# Designing a nanobody against peptidyl-prolyl cis-trans isomerase

Target, peptidyl-prolyl cis-trans isomerase: MSQVKENNTVKVNYTGKLSDGQIFDSSEGREPLEFTLGQGQLIPGFEKGVLDMKLNEKKTITIPKEEAYGEIHEQLKQEVNKADLPQDMKPEVGMGLVSKSPEGQERNLRVIEVKEDSIVVDGNHPLAGKDLIFDLEVVEIKDAEVAK

Starting nanobody, numbered sequentially along its chain: QVQLVESGGGLVQAGDSLRLSCAASGRGFSTQSMGWFRQALGKEREFVAVIFSIGGYTYYTDSVKGRFTISRDNAKNTVYLQMNSLKPEDTAVYYCARFRDLRNFPLYDESAYDYWGQGTQVTVSS

Structure prediction before any mutation:
């Protein structure tokens, strides 16, 4: 029977959950997710979980954080002086920021602590440090662009 | 098929407030993270804000934090952008977009968003 292989283009229905059952993303109410395996388009654990699935197969996988959004990196947490913030800003825990580093790189930051004269921001992905659970269903497999 | 329809734009004076709405069609809105981008005349489209389906986490670009609030109403399949203390530099077309976490792009990158509305114009006069 046809199975998903590297370089196939597939359409997949999915529901992504945290270990407590909270859903963080789902194809419900949308078209199935279309992607080509082996091109790094998605998180590695998702691509690996779809590999070798058969058409119309349903499967539940657990993607370890190393194959998803990785470990929490403490060096991406930084303390920022409130004097360096825009004057209109009232920082709150959970508030997200997109900012430029001194080197000119844009960064995604989230306020995780508010202190008297400073805040602590976190540049980790919101799902960093989390194992992810996916319910998967392969609904289409296309072979047409596979190299010889 | 998902459709995103922005509304609530218009002409306002500096210091005014405006609330943008983005109505999403289809099922599954409550599990979808949604964002706002804007494009000023002659500039690249830039990230404004995103609200995650998980935990209600929000992120904002530096120039709007403290003035803009993104929120959602899952019963109405709608995401909002409350814009307070508007400035002339906030003048832009504002776009609603659907974030796709699995795409492995930063949340401020357009490539992380898989569907876009048509946009609504906001003009802030001095």
């Amino acid at each position: 029977m046809s199975q998903v292989k590297e370089n196939n283009t597939v359409k997949v229905n999915y529901t992504g959950k945290l270990s407590d059952g909270q859903i963080f993303d789902s194809s419900e109410g949308r078209e199935p997710l279309e992607f080509t395996l082996g091109q790094g388009q998605l998180i590695p654990g998702f691509e690996k979980g779809v590999l070798d699935m058969k058409l119309n197969e349903k499967k539940t996988i657990t993607i370890p954080k190393e194959e998803a959004y990785g470990e929490i990196h403490e060096q991406l947490k930084q303390e920022v002086n409130k004097a360096d913030l825009p004057q209109d800003m009232k920082p709150e825990v959970g508030m997200g920021l997109v900012s430029k580093s001194p080197e000119g790189q844009e960064r995604n930051l989230r306020v995780i602590e508010v202190k008297e004269d400073s805040i602590v921001v976190d540049g980790n992905h919101p799902l960093a440090g989390k194992d992810l659970i996916f319910d998967l269903e392969v609904v289409e497999i296309k072979d047409a662009e596979v190299a010889k | 098929q998902v459709q995103l329809v922005e509304s609530g734009g218009g002409l306002v004076q500096a210091g005014d407030s405006l609330r943008l709405s983005c109505a999403a069609s289809g099922r599954g809105f409550s599990t979808q993270s949604m964002g706002w981008f804007r494009q000023a005349l002659g500039k690249e489209r830039e990230f404004v804000a995103v609200i995650f389906s998980i935990g209600g986490y929000t992120y904002y670009t530096d120039s709007v934090k403290g003035r803009f609030t993104i929120s959602r109403d899952n019963a109405k399949n709608t995401v909002y952008l409350q814009m307070n203390s508007l400035k002339p530099e906030d003048t832009a077309v504002y776009y609603c977009a659907r974030f796709r976490d699995l795409r492995n792009f930063p949340l401020y990158d357009e490539s992380a968003y898989d569907y876009w509305g048509q946009g609504t114009q906001v003009t802030v006069s001095s």

Nothing here is measured: every structure and every effect on binding is a prediction.

## Round 1: L102→T

It seems from the prediction that L102→T, in the binder's CDR3, is unfavorable to binding. Neither the starting design nor the variant docks reliably, so there are no contacts to explain why.

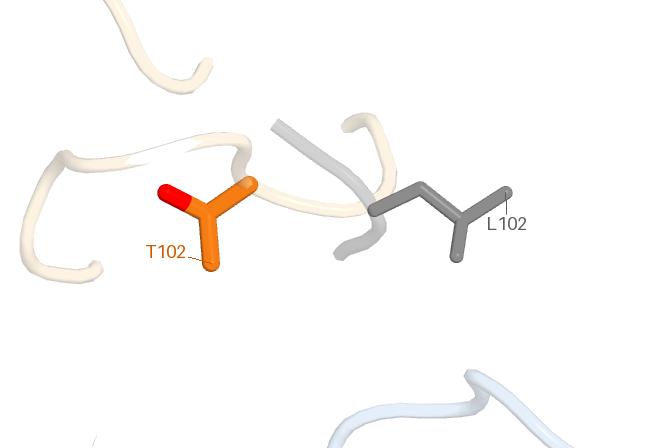
L102→T, with the old binder laid onto the new pose and no target residue near enough to draw; close-ups show old side chains gray, new ones orange and target residues blue. In every panel, a dashed line is a polar contact in that particular model; the text goes by what most predictions agree on, which may be fewer bonds.

## Round 2: S53→F

The S53→F variant is predicted to bind less tightly than the starting design. A small CDR2 hydroxyl gives way to a bulky ring, but with both poses uncertain, the cause is unknown.

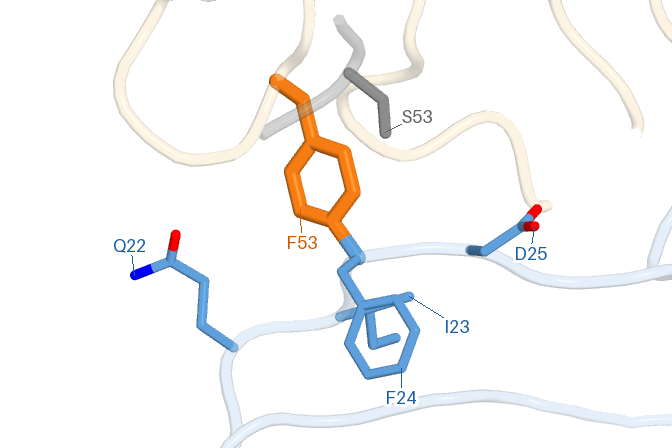
S53→F beside target Q22, I23, F24 and D25.

## Round 3: F99→Q

The computed outcome of F99→Q is a loss of engagement. This CDR3 substitution trades an aromatic ring for a polar amide, again without a dependable pose to interpret.

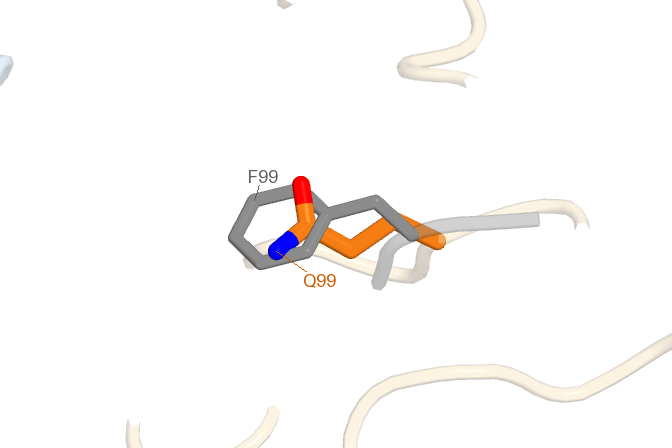
F99→Q, with no target residue within drawing range.

## Round 4: Y57→I and D101→P

The predicted verdict on Y57→I with D101→P is greatly improved binding. A well-defined complex now appears. I57, in CDR2, lies against target R110, while P101, in CDR3, touches target D25 and hydrogen bonds through its backbone to target Y69.

Proline may stiffen the loop, and it removes a negative charge near the acidic target D25. The substitutions arrive together, however, so neither can take the credit. Both are carried forward.

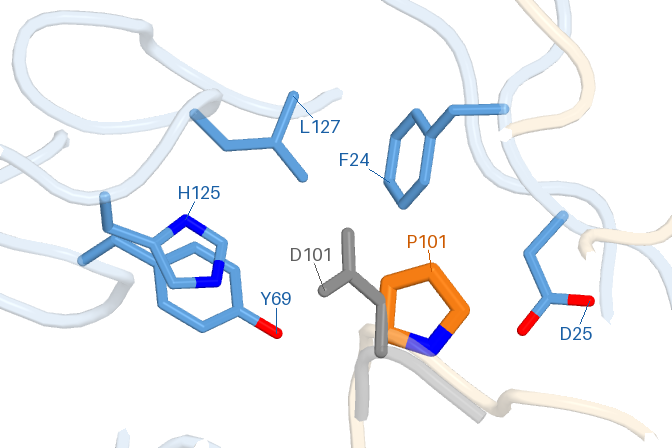
D101→P among target F24, D25, Y69, H125 and L127.

## Round 5: P101→R

Binding-wise, the P101→R variant is predicted to be severely impaired. Proline's contacts with target D25 and Y69 give way to an uncertain pose. Arginine could in principle pair with that aspartate, so the result suggests that proline's compact, rigid ring matters more than charge.

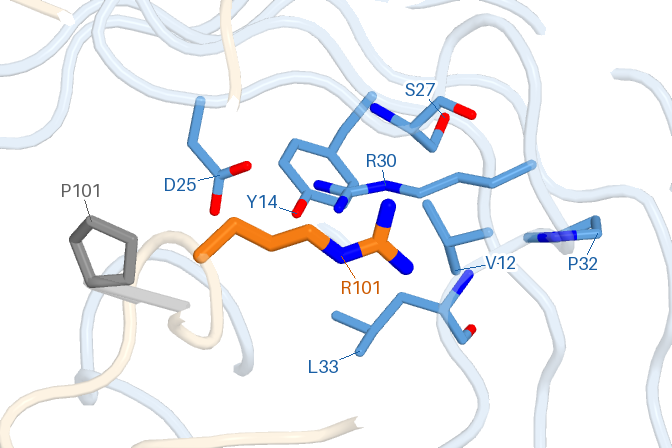
P101→R, laid onto the earlier design's pose, near target Y14, D25, S27 and R30.

## Round 6: Y59→Q

Placed in the best design so far, Y59→Q seems highly unfavorable to predicted binding. This CDR2 tyrosine spreads across target G96, L97, V98, N108, R110 and P126, whereas the glutamine variant has no trustworthy placement. A flexible amide probably cannot cover that patch as a broad ring does.

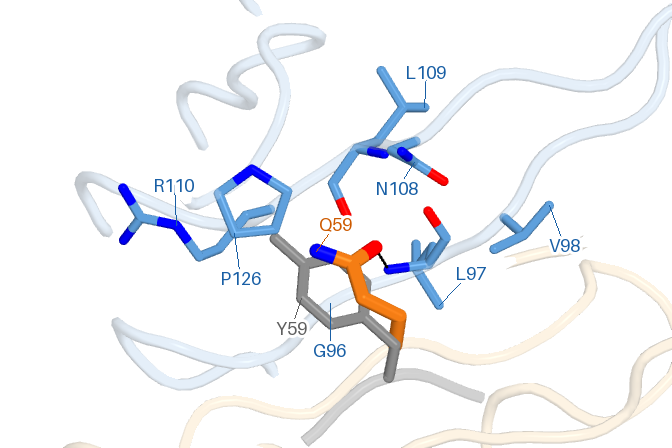
Y59→Q facing target G96, L97, V98, N108, R110 and P126.

## Round 7: L107→I

The L107→I variant is expected to bind far less tightly than the best design so far. In CDR3, leucine touches target N108, and isoleucine reaches target V98 as well. Elsewhere, binder Y59 meets target L109 and binder D114 forms a salt bridge with target R30, but binder R100 loses its bonds to target Y14 and D25.

These mixed changes do not clearly explain so large a drop. Branching closer to the backbone may disturb the loop.

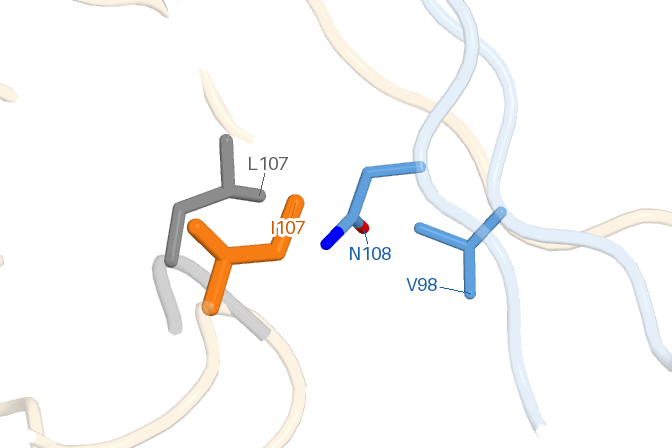
L107→I next to target V98 and N108.

## Round 8: Q32→D and N104→F

The modelled outcome of Q32→D with N104→F is a heavy loss of engagement. Beforehand, Q32 in CDR1 hydrogen bonds to target R30, while N104 in CDR3 rests on target L42 and pairs backbone to backbone with target Q41. Afterward, the pose is unreliable. Shortening the first side chain or enlarging the second could be responsible, and this round cannot separate them.

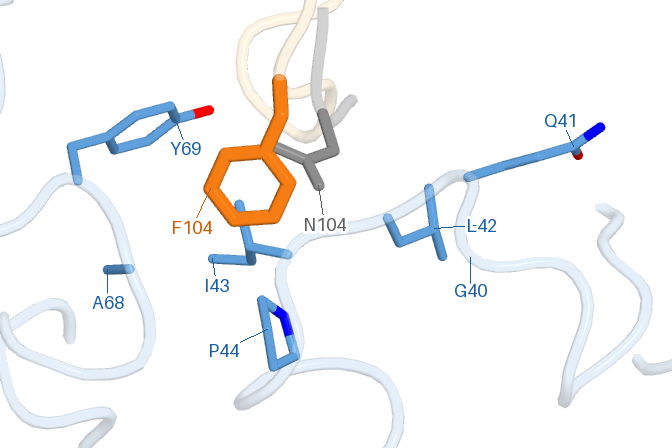
N104→F near target G40, Q41, L42, I43 and Y69.

## Round 9: F52→S

The computed verdict on F52→S is sharply reduced binding. The CDR2 phenylalanine sits against target P126, and with serine the binder no longer docks convincingly. Aromatic rings stack well on proline, and serine is presumably too small and polar to stand in.

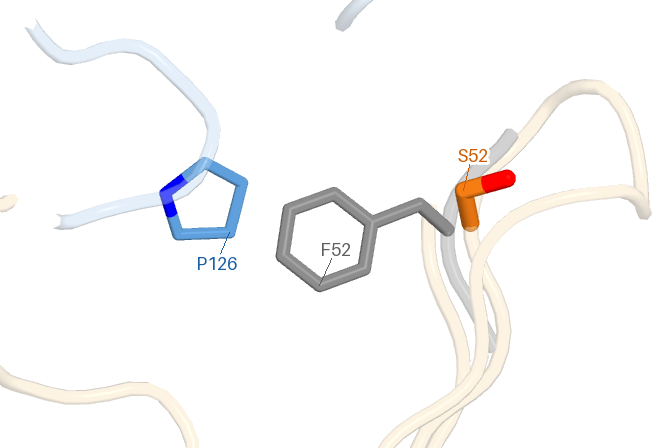
F52→S, laid onto the earlier design's pose, beside target P126.

## Round 10: Q32→N

In predicted binding, the Q32→N variant is badly impaired. Glutamine both touches and hydrogen bonds to target R30, while asparagine yields no settled pose. The amide is retained but sits one carbon closer to the backbone, which points to reach as the requirement. The equally short aspartate of round 8 fits that reading.

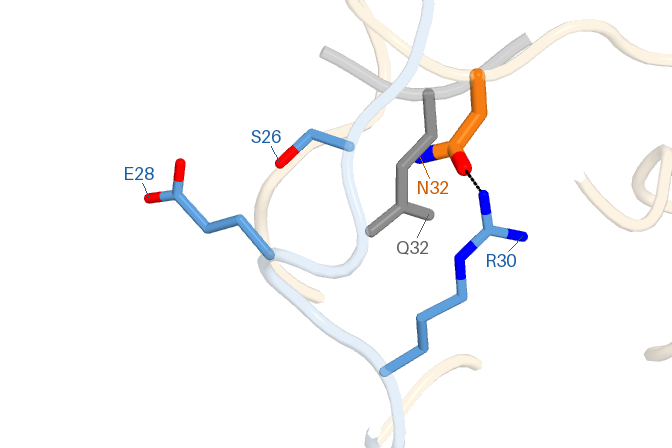
Q32→N near target S26, E28 and R30.

## Round 11: S33→D

It seems that S33→D is strongly unfavorable to modelled binding. The CDR1 serine only grazes target F24, yet aspartate leaves the pose in doubt. So light a contact explains little, though a larger, charged group may be hard to accommodate here.

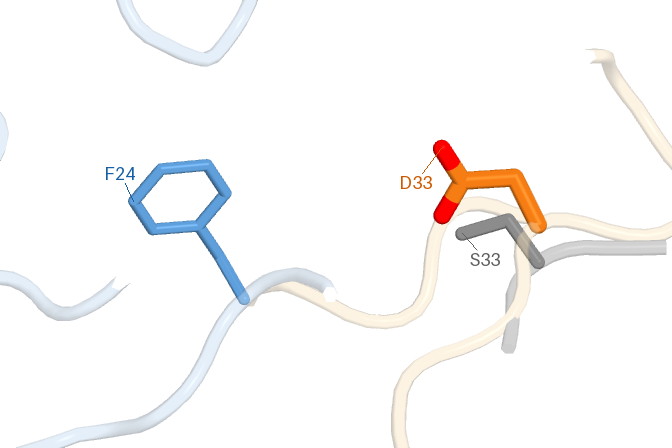
S33→D beside target F24.

## Round 12: T31→V

The T31→V variant is predicted to bind less tightly than the best design so far. Both CDR1 side chains rest on target I23, and binder I54 even gains contact with target Q22. The contacts do not account for the decline. Since the two residues have similar shapes, threonine's hydroxyl may be useful.

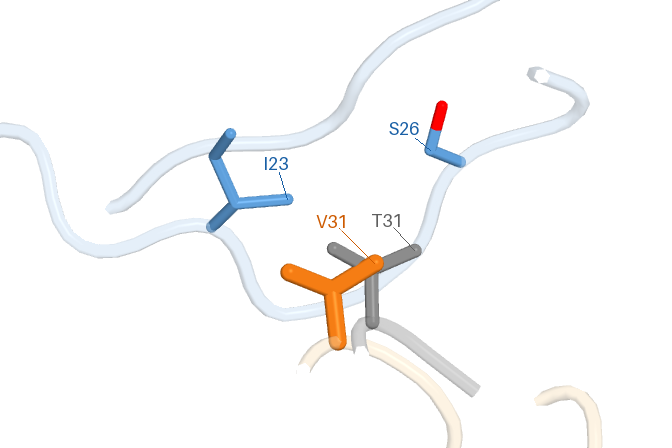
T31→V next to target I23 and S26.

## Round 13: L102→T

The predicted outcome of L102→T in the best design so far is a large improvement in engagement. Leucine sits among target Y14, L33, F46 and F134. Threonine gives up the first two, but keeps the other two and the backbone hydrogen bonds to target I43 and Y69. It also bonds to target D25 through both side chain and backbone. Elsewhere, binder I54 meets target Q22 and binder Y108 meets target R107.

Threonine plausibly suits a greasy pocket containing an aspartate because it offers both a methyl and a hydroxyl. The same substitution was unfavorable in round 1, before I57 and P101 were present, so its value depends on context. T102 is carried forward.

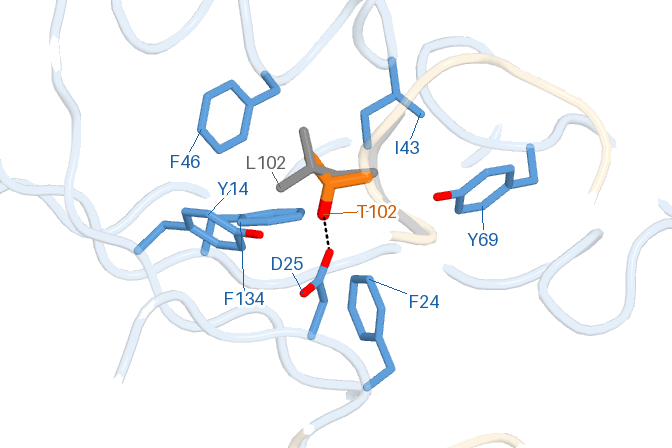
L102→T among target Y14, D25, I43, F46, Y69 and F134.

## Round 14: R98→Q

The verdict on R98→Q is improved predicted binding. This CDR3 arginine presses against target R30, bringing two positive charges together. Glutamine hydrogen bonds to it instead, likely turning repulsion into attraction. Target R30 also gains a backbone hydrogen bond involving binder R27, while losing its bond to binder Q32. Q98 is kept.

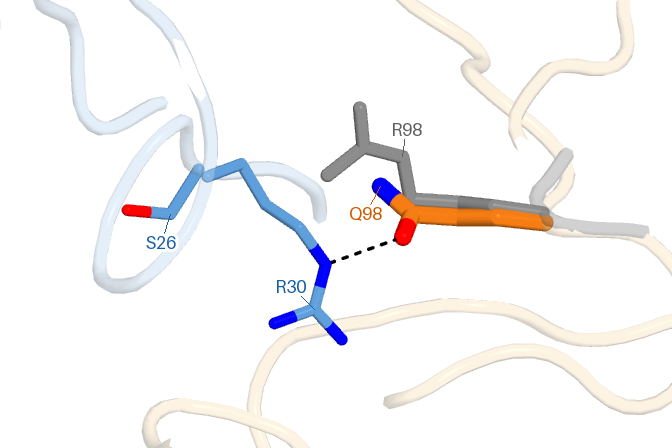
R98→Q beside target S26 and R30.

## Round 15: S33→L

Binding-wise, the S33→L variant is computed to be greatly impaired. Like serine, leucine only brushes target F24. Binder K65 and R100 gain contacts with target M89 and L33, respectively, but hydrogen bonds vanish between binder R27 and target R30, and between binder N104 and target G40.

With both aspartate and leucine faring poorly, size is the likelier problem. A larger residue may displace neighboring loops.

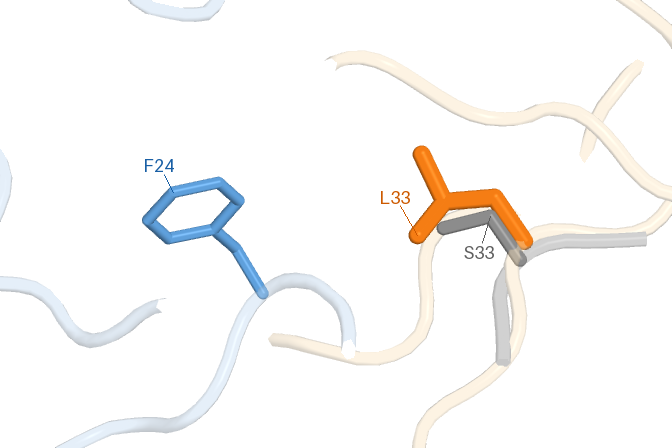
S33→L beside target F24.

## Round 16: R100→L

It seems that R100→L is essentially inconsequential for predicted binding. The CDR3 arginine hydrogen bonds to target Y14 and forms a salt bridge with target D25, whereas leucine leans on target R30. That target arginine regains its bond to binder Q32 and loses the one to binder R27.

The exchanges may balance out, which cautions against blaming round 7 solely on the lost bonds of binder R100. The arginine stays.

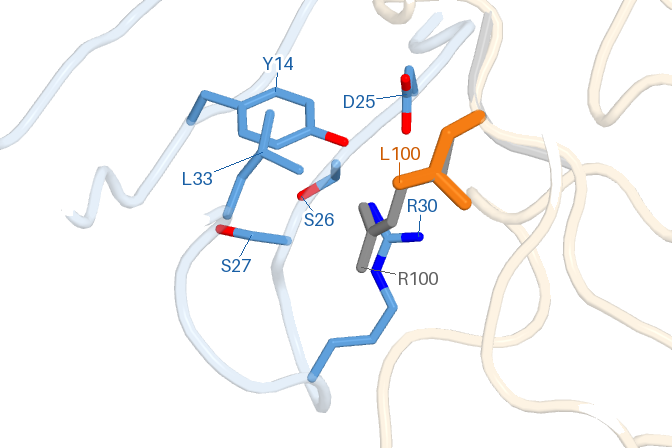
R100→L among target Y14, D25, S26, R30 and L33.

## The final design

The best design overall comes from round 14 and carries Y57→I, R98→Q, D101→P and L102→T. It has a confidently modelled interface and is predicted to bind far better than the starting design.

Final sequence: QVQLVESGGGLVQAGDSLRLSCAASGRGFSTQSMGWFRQALGKEREFVAVIFSIGGITYYTDSVKGRFTISRDNAKNTVYLQMNSLKPEDTAVYYCAQFRPTRNFPLYDESAYDYWGQGTQVTVSS

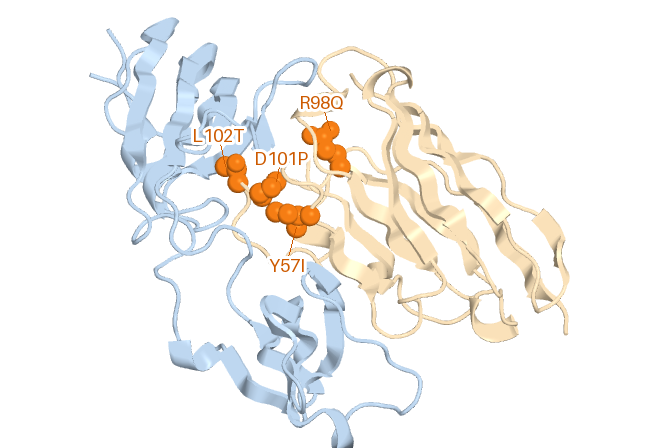
The whole final complex, with the target pale blue, the binder pale orange and side chains that differ from the start as orange spheres.

## What this target wants from a binder

At the pocket formed by target D25, F46 and F134, the predictions favor a small side chain that can both pack and hydrogen bond, as binder T102 does. This preference appears with binder I57 and P101 in place, and proline is much preferred to arginine at 101. Binder position 100 tolerates either arginine or leucine.

Around target R30, they favor neutral amides with enough reach, namely binder Q32 and Q98. A shorter residue at 32 or a positive charge at 98 is disfavored.

Across target G96, L97 and P126, they favor the aromatic cover supplied by binder Y59 and F52 over smaller polar replacements. Binder framework residues Y60 and D62 extend this contact through backbone pairing with the target strand at V98, although neither was varied.

Finally, the predictions favor keeping binder S33 small and retaining binder T31 and L107. Even look-alike replacements at those last two positions lower predicted binding despite adding contacts.